The target was the flagellar basal body rod protein FlgB from Ahrensia.

Target sequence: METTSIFSIASTNAQWLSARQATVAGNIANANVTTYKALDTASFADTLNDVTNKMELTNVNHLTGTRSIGDVAIESSGKGVSLEAELAKSSQVRSQTELNTAITSSFHRMLLMTVKP

Starting minibinder sequence: HEEERRRREEENRRRAERIREKMRRYIERLEEMYGEMSPKLKRMYELYKALIEDILAGDYSPEFLENARIQLKGMEKTIIEMYRREKEEEASS

Modelled complex:
């Protein structure tokens, strides 16, 4: 049984993109700290699966001891900050945000056209 | 090291192409249904196909493509569900 809709996917994607931008900003802010290890989000696919499972279990208050931003898990890369890599991630986040918005708007517009009286 | 960079770039290119092929199959599956779609579904299909073709034309990372693929799979399922509902209503009238 399908339990995920296009709008739910788009909402989770927006949350994931926001979390990723925050980790990028943190990495850039610490780029000159030689002992700092870059952080990143878990993949979007994993995040979507986790959100879907939590919705089914109906209890999300038991997030303990792990790094997260909202429902998005944060992982250490084990590597120092590469400004080139972080800037590329920022550009990708912007592009993916624009795509997510375009997909959502296009689909919503199509649905509005089909339900007119 | 340059050799490792080239190896990663080649791996990324292969991953990207596998994801692009999945996107093409979404278009192909819906195309098989196209002749039996209502006018509104045909219009939805055309917008869906155009969006995928725009993404396929770009030079995007495997991660970007996979995130897009997930959303596009969701749209495919929604279009198929709408198609099935319309066919059920036609059969009952």
């Amino acid at each position: 049984m399908e339990t995920t809709s296009i709008f739910s996917i788009a909402s989770t994607n927006a949350q994931w993109l926001s979390a990723r931008q925050a980790t990028v900003a943190g990495n850039i802010a610490n780029a000159n700290v030689t002992t700092y290890k870059a952080l990143d989000t878990a993949s979007f696919a994993d995040t979507l699966n986790d959100v879907t499972n939590k919705m089914e279990l109906t209890n999300v208050n038991h997030l303990t001891g792990t790094r997260s931003i909202g429902d998005v898990a944060i992982e250490s890369s084990g590597k120092g900050v590469s400004l080139e890599a972080e800037l590329a991630k920022s550009s990708q986040v912007r592009s993916q945000t624009e795509l997510n918005t375009a997909i959502t708007s296009s689909f919503h517009r199509m649905l509005l056209m089909t339900v007119k009286p | 090291h340059e050799e490792e960079r080239r190896r990663r770039e080649e791996e990324n290119r292969r991953r990207a192409e596998r994801i692009r092929e999945k996107m093409r199959r979404y278009i192909e599956r819906l195309e098989e249904m196209y002749g039996e779609m209502s006018p509104k579904l045909k219009r939805m299909y055309e917008l869906y196909k155009a969006l995928i073709e725009d993404i396929l034309a770009g030079d995007y990372s495997p991660e970007f493509l996979e995130n897009a693929r997930i959303q596009l799979k969701g749209m495919e399922k929604t279009i198929i569900e709408m198609y099935r509902r319309e066919k059920e209503e036609e059969a009952s009238s």

All structures and binding outcomes below were estimated by computation, and none was measured.

The first mutant, Gln71→Asn/Met75→Phe, was predicted to bind worse than the starting design. In the binder's third helix, Gln71 had touched target Ile9 and Ile103, and Met75 had rested against target Ile6, Ile103 and Phe107. The mutant could not be placed reliably on FlgB. A shorter polar side chain or a rigid ring may have fitted this hydrophobic patch poorly.

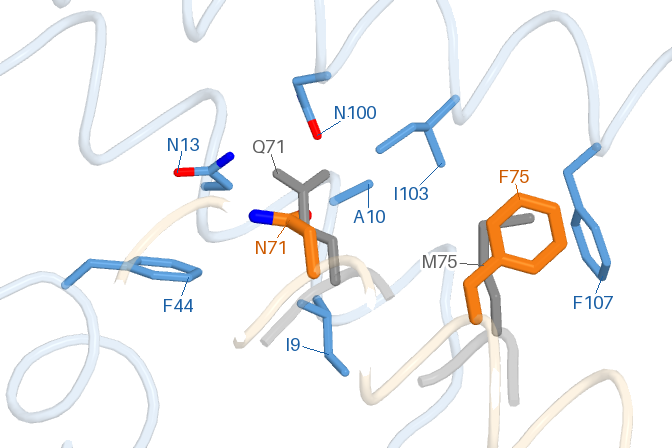
Gln71→Asn/Met75→Phe near target Ile9, Ile103 and Phe107, with old side chains in gray, new ones in orange and target residues in blue. In every panel, a dashed line is a polar contact in that particular model; the description keeps to bonds found in a majority of the models.

Leu47→Val/Ile70→Met reduced predicted target engagement relative to the starting design. Leu47, in the binder's second helix, had contacted target Met110, and Ile70, in the third, had met target Phe44 and Ala45. Valine is shorter than leucine and less favorable in helices, but the binding mode was too uncertain to implicate either substitution.

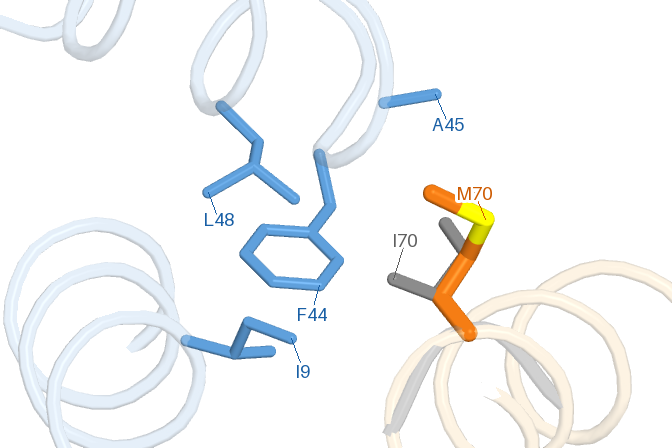
Ile70→Met near target Phe44 and Ala45, with the mutant superimposed on the earlier design's pose.

With Asn67→Phe/Met75→Phe, the modelled association seemed to deteriorate. Binder Asn67 had touched target Phe44 and hydrogen-bonded to target Gln96, a bond that a phenylalanine side chain cannot make. No dependable pose emerged. Phe75 had now appeared in two weaker mutants, though never alone.

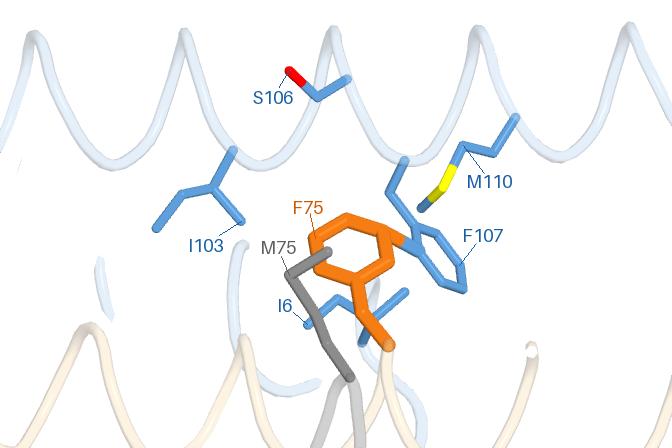
Met75→Phe beside target Ile6, Ile103 and Phe107.

The predicted affinity of Leu51→Tyr/Asn67→Tyr decreased sharply. Leu51, in the second helix, had lain against target Ile103, and the amide of Asn67 was again replaced by a ring. The new contacts could not be established, but two bulky side chains may have crowded the closely apposed helices.

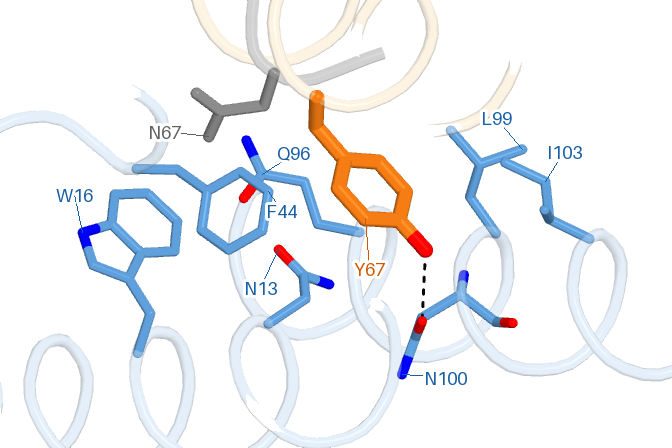
Asn67→Tyr among target Phe44, Gln96, Leu99 and Asn100.

For Glu63→Tyr, the computed verdict was weaker binding. Glu63, in the third helix, had formed a salt bridge with target Arg20. The mutant had no well-defined position on the target, and losing the charge pair was a plausible cause.

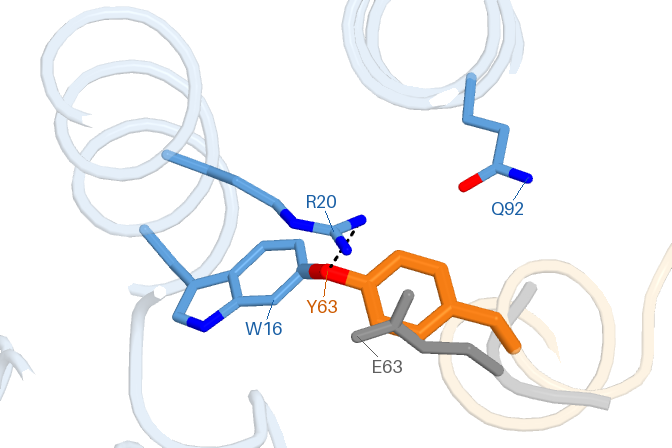
Glu63→Tyr near target Trp16, Arg20 and Gln92.

The effect of Glu63→Arg was a large reduction in predicted engagement. Its pose was also uncertain, but it put a positive charge where the partner of target Arg20 had been. Removing the negative charge had been costly and reversing it was costlier, consistent with an electrostatic role for Glu63.

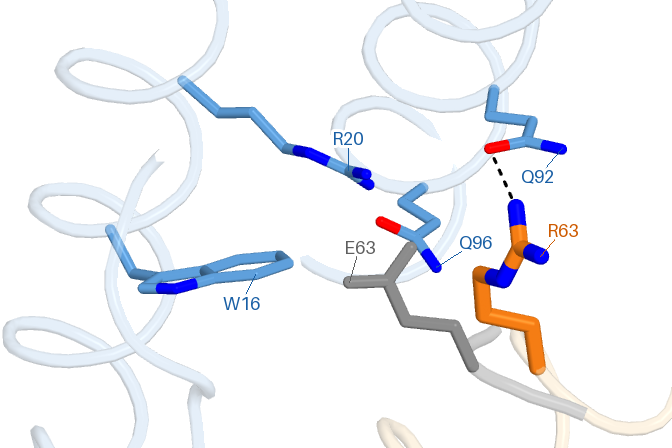
Glu63→Arg near target Trp16, Arg20 and Gln96.

With Gln71→His/Met82→Val, predicted binding appeared to weaken. Histidine introduced a polar ring at the position facing target Ile9 and Ile103, whereas binder Met82, farther along the third helix, had made no consistent contact. The complex was too poorly defined to explain the loss, and the starting design remained the best design so far.

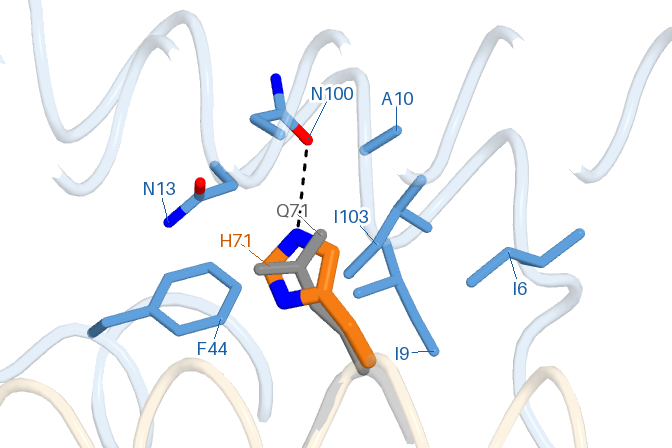
Gln71→His among target Ile9, Ala10, Asn13 and Ile103.

The modelled affinity of Leu47→Met/Gln71→Leu increased. Met47 kept the contact with target Met110 and also reached Ser106. Leu71 retained target Ile9 and Ile103 and added Ala10 and Asn13. Elsewhere, binder Leu51 gained a contact with target Leu99, and binder Asn67 lay more closely against target Gln96. A nonpolar side chain at 71 probably suited its largely hydrophobic surroundings, although the gain belonged to the pair. Both substitutions were carried forward.

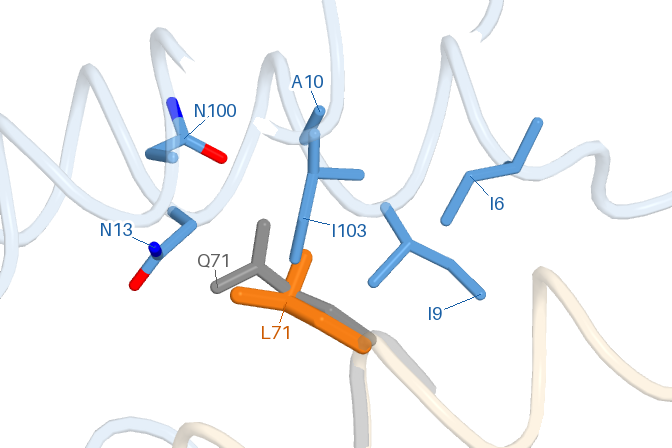
Gln71→Leu among target Ile9, Ala10, Asn13 and Ile103.

For Arg43→Val/Leu71→Val, computed binding was much worse than for the best design so far. Position 43, in the second helix, made no consistent contact with either side chain in these models. Val71 still touched target Ile9, Asn13 and Ile103 but exchanged Ala10 for Phe44, and binder Met82 lost a contact with target Leu111. These modest shifts did not fully explain so large a loss. Valine may have filled the site less well, and two β-branched residues may have destabilized the helices.

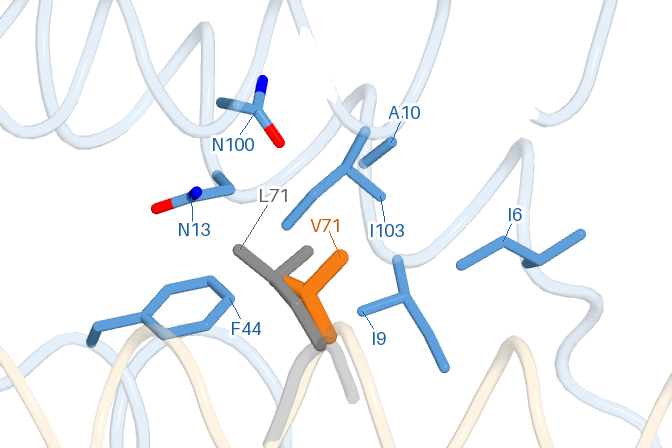
Leu71→Val among target Ile9, Ala10, Asn13, Phe44 and Ile103.

Phe64→Trp improved predicted engagement. In the third helix, Phe64 had rested against target Ser95 and Gln96. Trp64 contacted Gln96 and Leu99, hydrogen-bonded to Ser95 and made a backbone-mediated hydrogen bond with Gln96. The indole offers a broader surface and an NH donor, which probably suited this partly polar stretch of target helix. This single substitution was added to the best design so far.

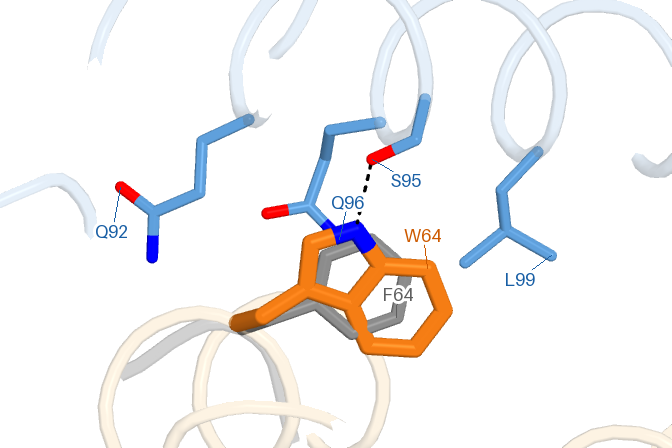
Phe64→Trp beside target Gln92, Ser95, Gln96 and Leu99.

With Met44→Ala, the modelled association seemed to hold. Binder Met44, in the second helix, had touched target Phe107 and Met110, and alanine kept only Met110. The long side chain therefore appeared dispensable, but the substitution offered no clear gain and was not retained.

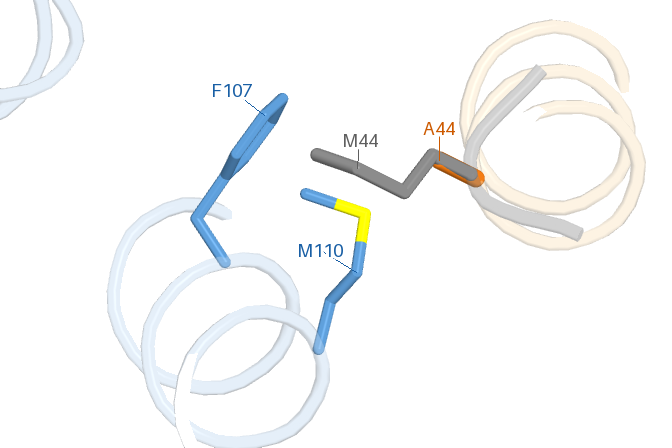
Met44→Ala in the binder, beside target Phe107 and Met110.

The predicted affinity of Lys40→Leu/Ile70→Met was about the same as that of the best design so far. Lys40, in the second helix, had only grazed target Met110, Leu111 and Met113, whereas Leu40 settled against Met110, Met113 and Thr114. Met70 kept target Phe44 and Ala45 and added Leu48. The extra contacts brought no evident benefit, and neither substitution was kept. Tolerance of Met70 here hinted that Val47 had caused the earlier loss, although the backgrounds differed.

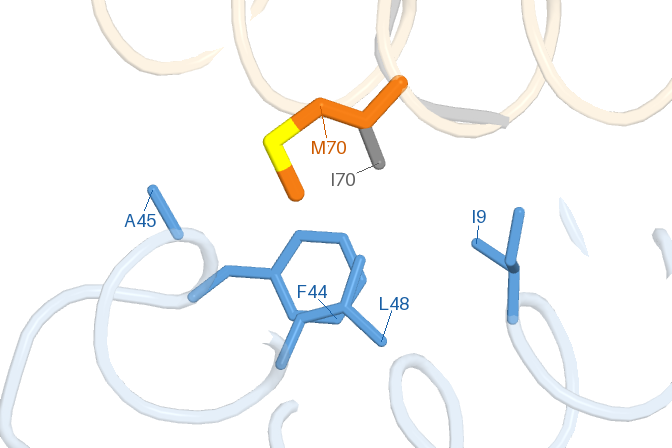
Ile70→Met beside target Phe44, Ala45 and Leu48.

For Ile55→Asn/Ile79→Lys, computed binding worsened greatly. Asn55, in the second helix, still met target Leu99, but now with a polar amide. Ile79, in the third, had rested against target Phe107, whereas Lys79 only brushed Phe107 and Met110. Binder Trp64 gained contacts with target Gln92 and Ser95, without making up the loss. Both substitutions put polar groups against hydrophobic target residues, which probably cost favorable burial.

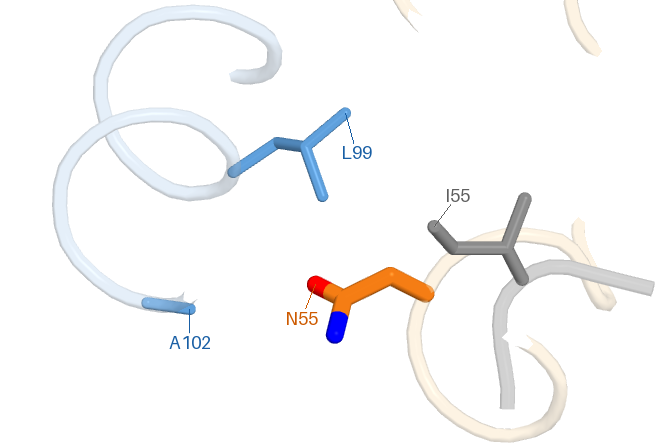
Ile55→Asn near target Leu99 and Ala102, with the previous binder superimposed on the new pose.

Met44→Asp/Leu71→Lys strongly reduced predicted engagement, and no trustworthy complex was obtained. Binder Met44 had faced target Phe107 and Met110, and Leu71 had sat among target Ile9, Ala10, Asn13 and Ile103. Burying a charge at either site would carry a desolvation penalty. This could explain why position 44 accepted alanine yet fared badly here, although Lys71 alone might have been responsible.

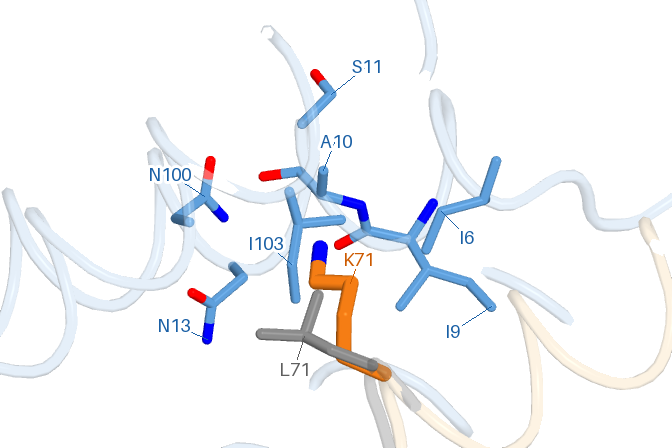
Leu71→Lys near target Ile9, Ala10, Asn13 and Ile103, with the mutant superimposed on the earlier design's pose.

With Arg43→Tyr/Met47→Gln, the modelled association seemed to improve. In the best design so far, Arg43 had touched target Met110 and Met113. Tyr43 kept both and added Arg109, while Gln47 retained Ser106 and gave up Met110. Binder Lys40 and Met44 gained contacts with target Met110 and Ser106, respectively. Trp64 gained a hydrogen bond to the backbone of target Gln92 but left Leu99, and Leu71 left target Ile103. An aromatic ring plausibly suited the methionines and arginine, and glutamine the polar serine, but their effects were not separated. Both were carried forward.

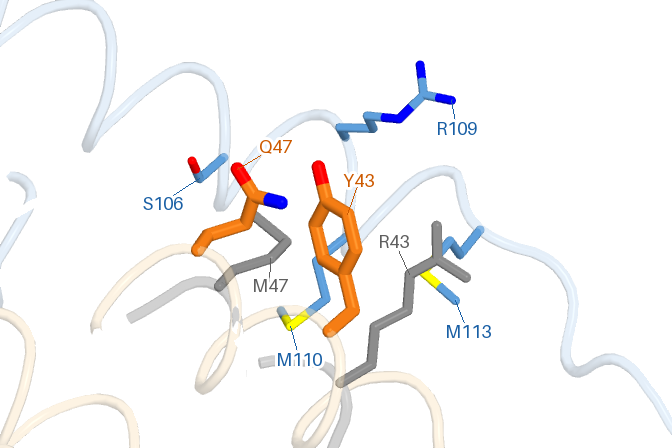
Arg43→Tyr/Met47→Gln beside target Ser106, Arg109, Met110 and Met113.

The predicted affinity of Lys40→Trp/Trp64→Leu decreased markedly. Trp40 touched target Thr114 in place of Met110 and Met113. Leu64 contacted target Ser95, Gln96 and Leu99 but lost Gln92 and all the hydrogen bonds of Trp64. Binder Tyr43 lost target Met110, and binder Met44 and Gln47 lost Ser106. New contacts of binder Gln47, Ile55 and Leu71 with target Met110, Ile103 and Ile6, respectively, did not compensate. Removing the indole at 64 was a likely cause, given its earlier benefit, though Trp40 may also have shifted the second helix.

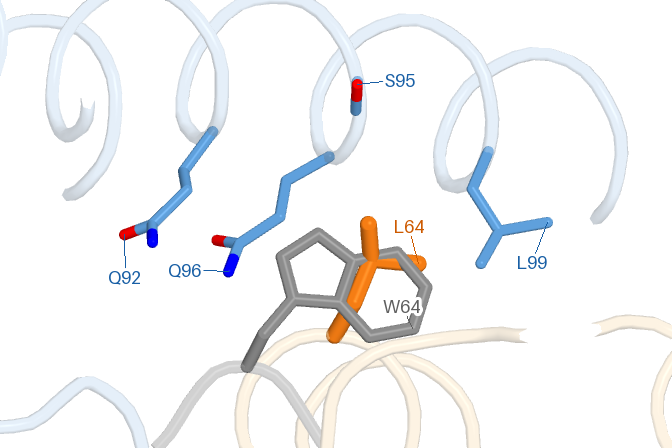
Trp64→Leu beside target Gln92, Ser95, Gln96 and Leu99.

The best design overall carried Arg43→Tyr/Leu47→Gln/Phe64→Trp/Gln71→Leu. It was predicted to bind far better than the starting design, with a confidently modelled interface.

Final sequence: HEEERRRREEENRRRAERIREKMRRYIERLEEMYGEMSPKLKYMYEQYKALIEDILAGDYSPEWLENARILLKGMEKTIIEMYRREKEEEASS

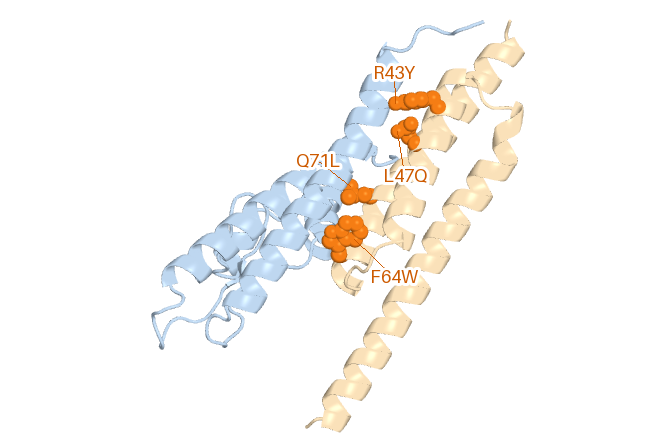
The final complex, with the target in pale blue, the binder in pale orange and side chains that differ from the starting design as orange spheres.

Overall, the predictions favored a hydrophobic binder face with a few well-placed polar groups. On the third helix, they favored Leu71 against target Ile9, Ala10 and Asn13, with Met75 and Thr78 covering target Ile6 and Phe107, and isoleucine or methionine at 70 against target Phe44 and Ala45. The polar side of the site was best served by an acidic residue at 63 opposite target Arg20, the small amide of Asn67 at target Gln96, and a large hydrogen-bonding aromatic, Trp64, along target Gln92, Ser95 and Gln96. On the second helix, the favored combination was Tyr43 against target Arg109, Met110 and Met113 with Gln47 at target Ser106, alongside a nonpolar residue at 44 and Ile55 at target Leu99.

The clearest change to avoid was removing or reversing the charge at binder position 63. Paired substitutions also argued, less directly, against aromatic rings at 51, 67 and 75, valine at 47 or 71, leucine at 64, and polar or charged residues at 44, 55, 71 and 79. Additional contacts alone did not guarantee better predicted binding.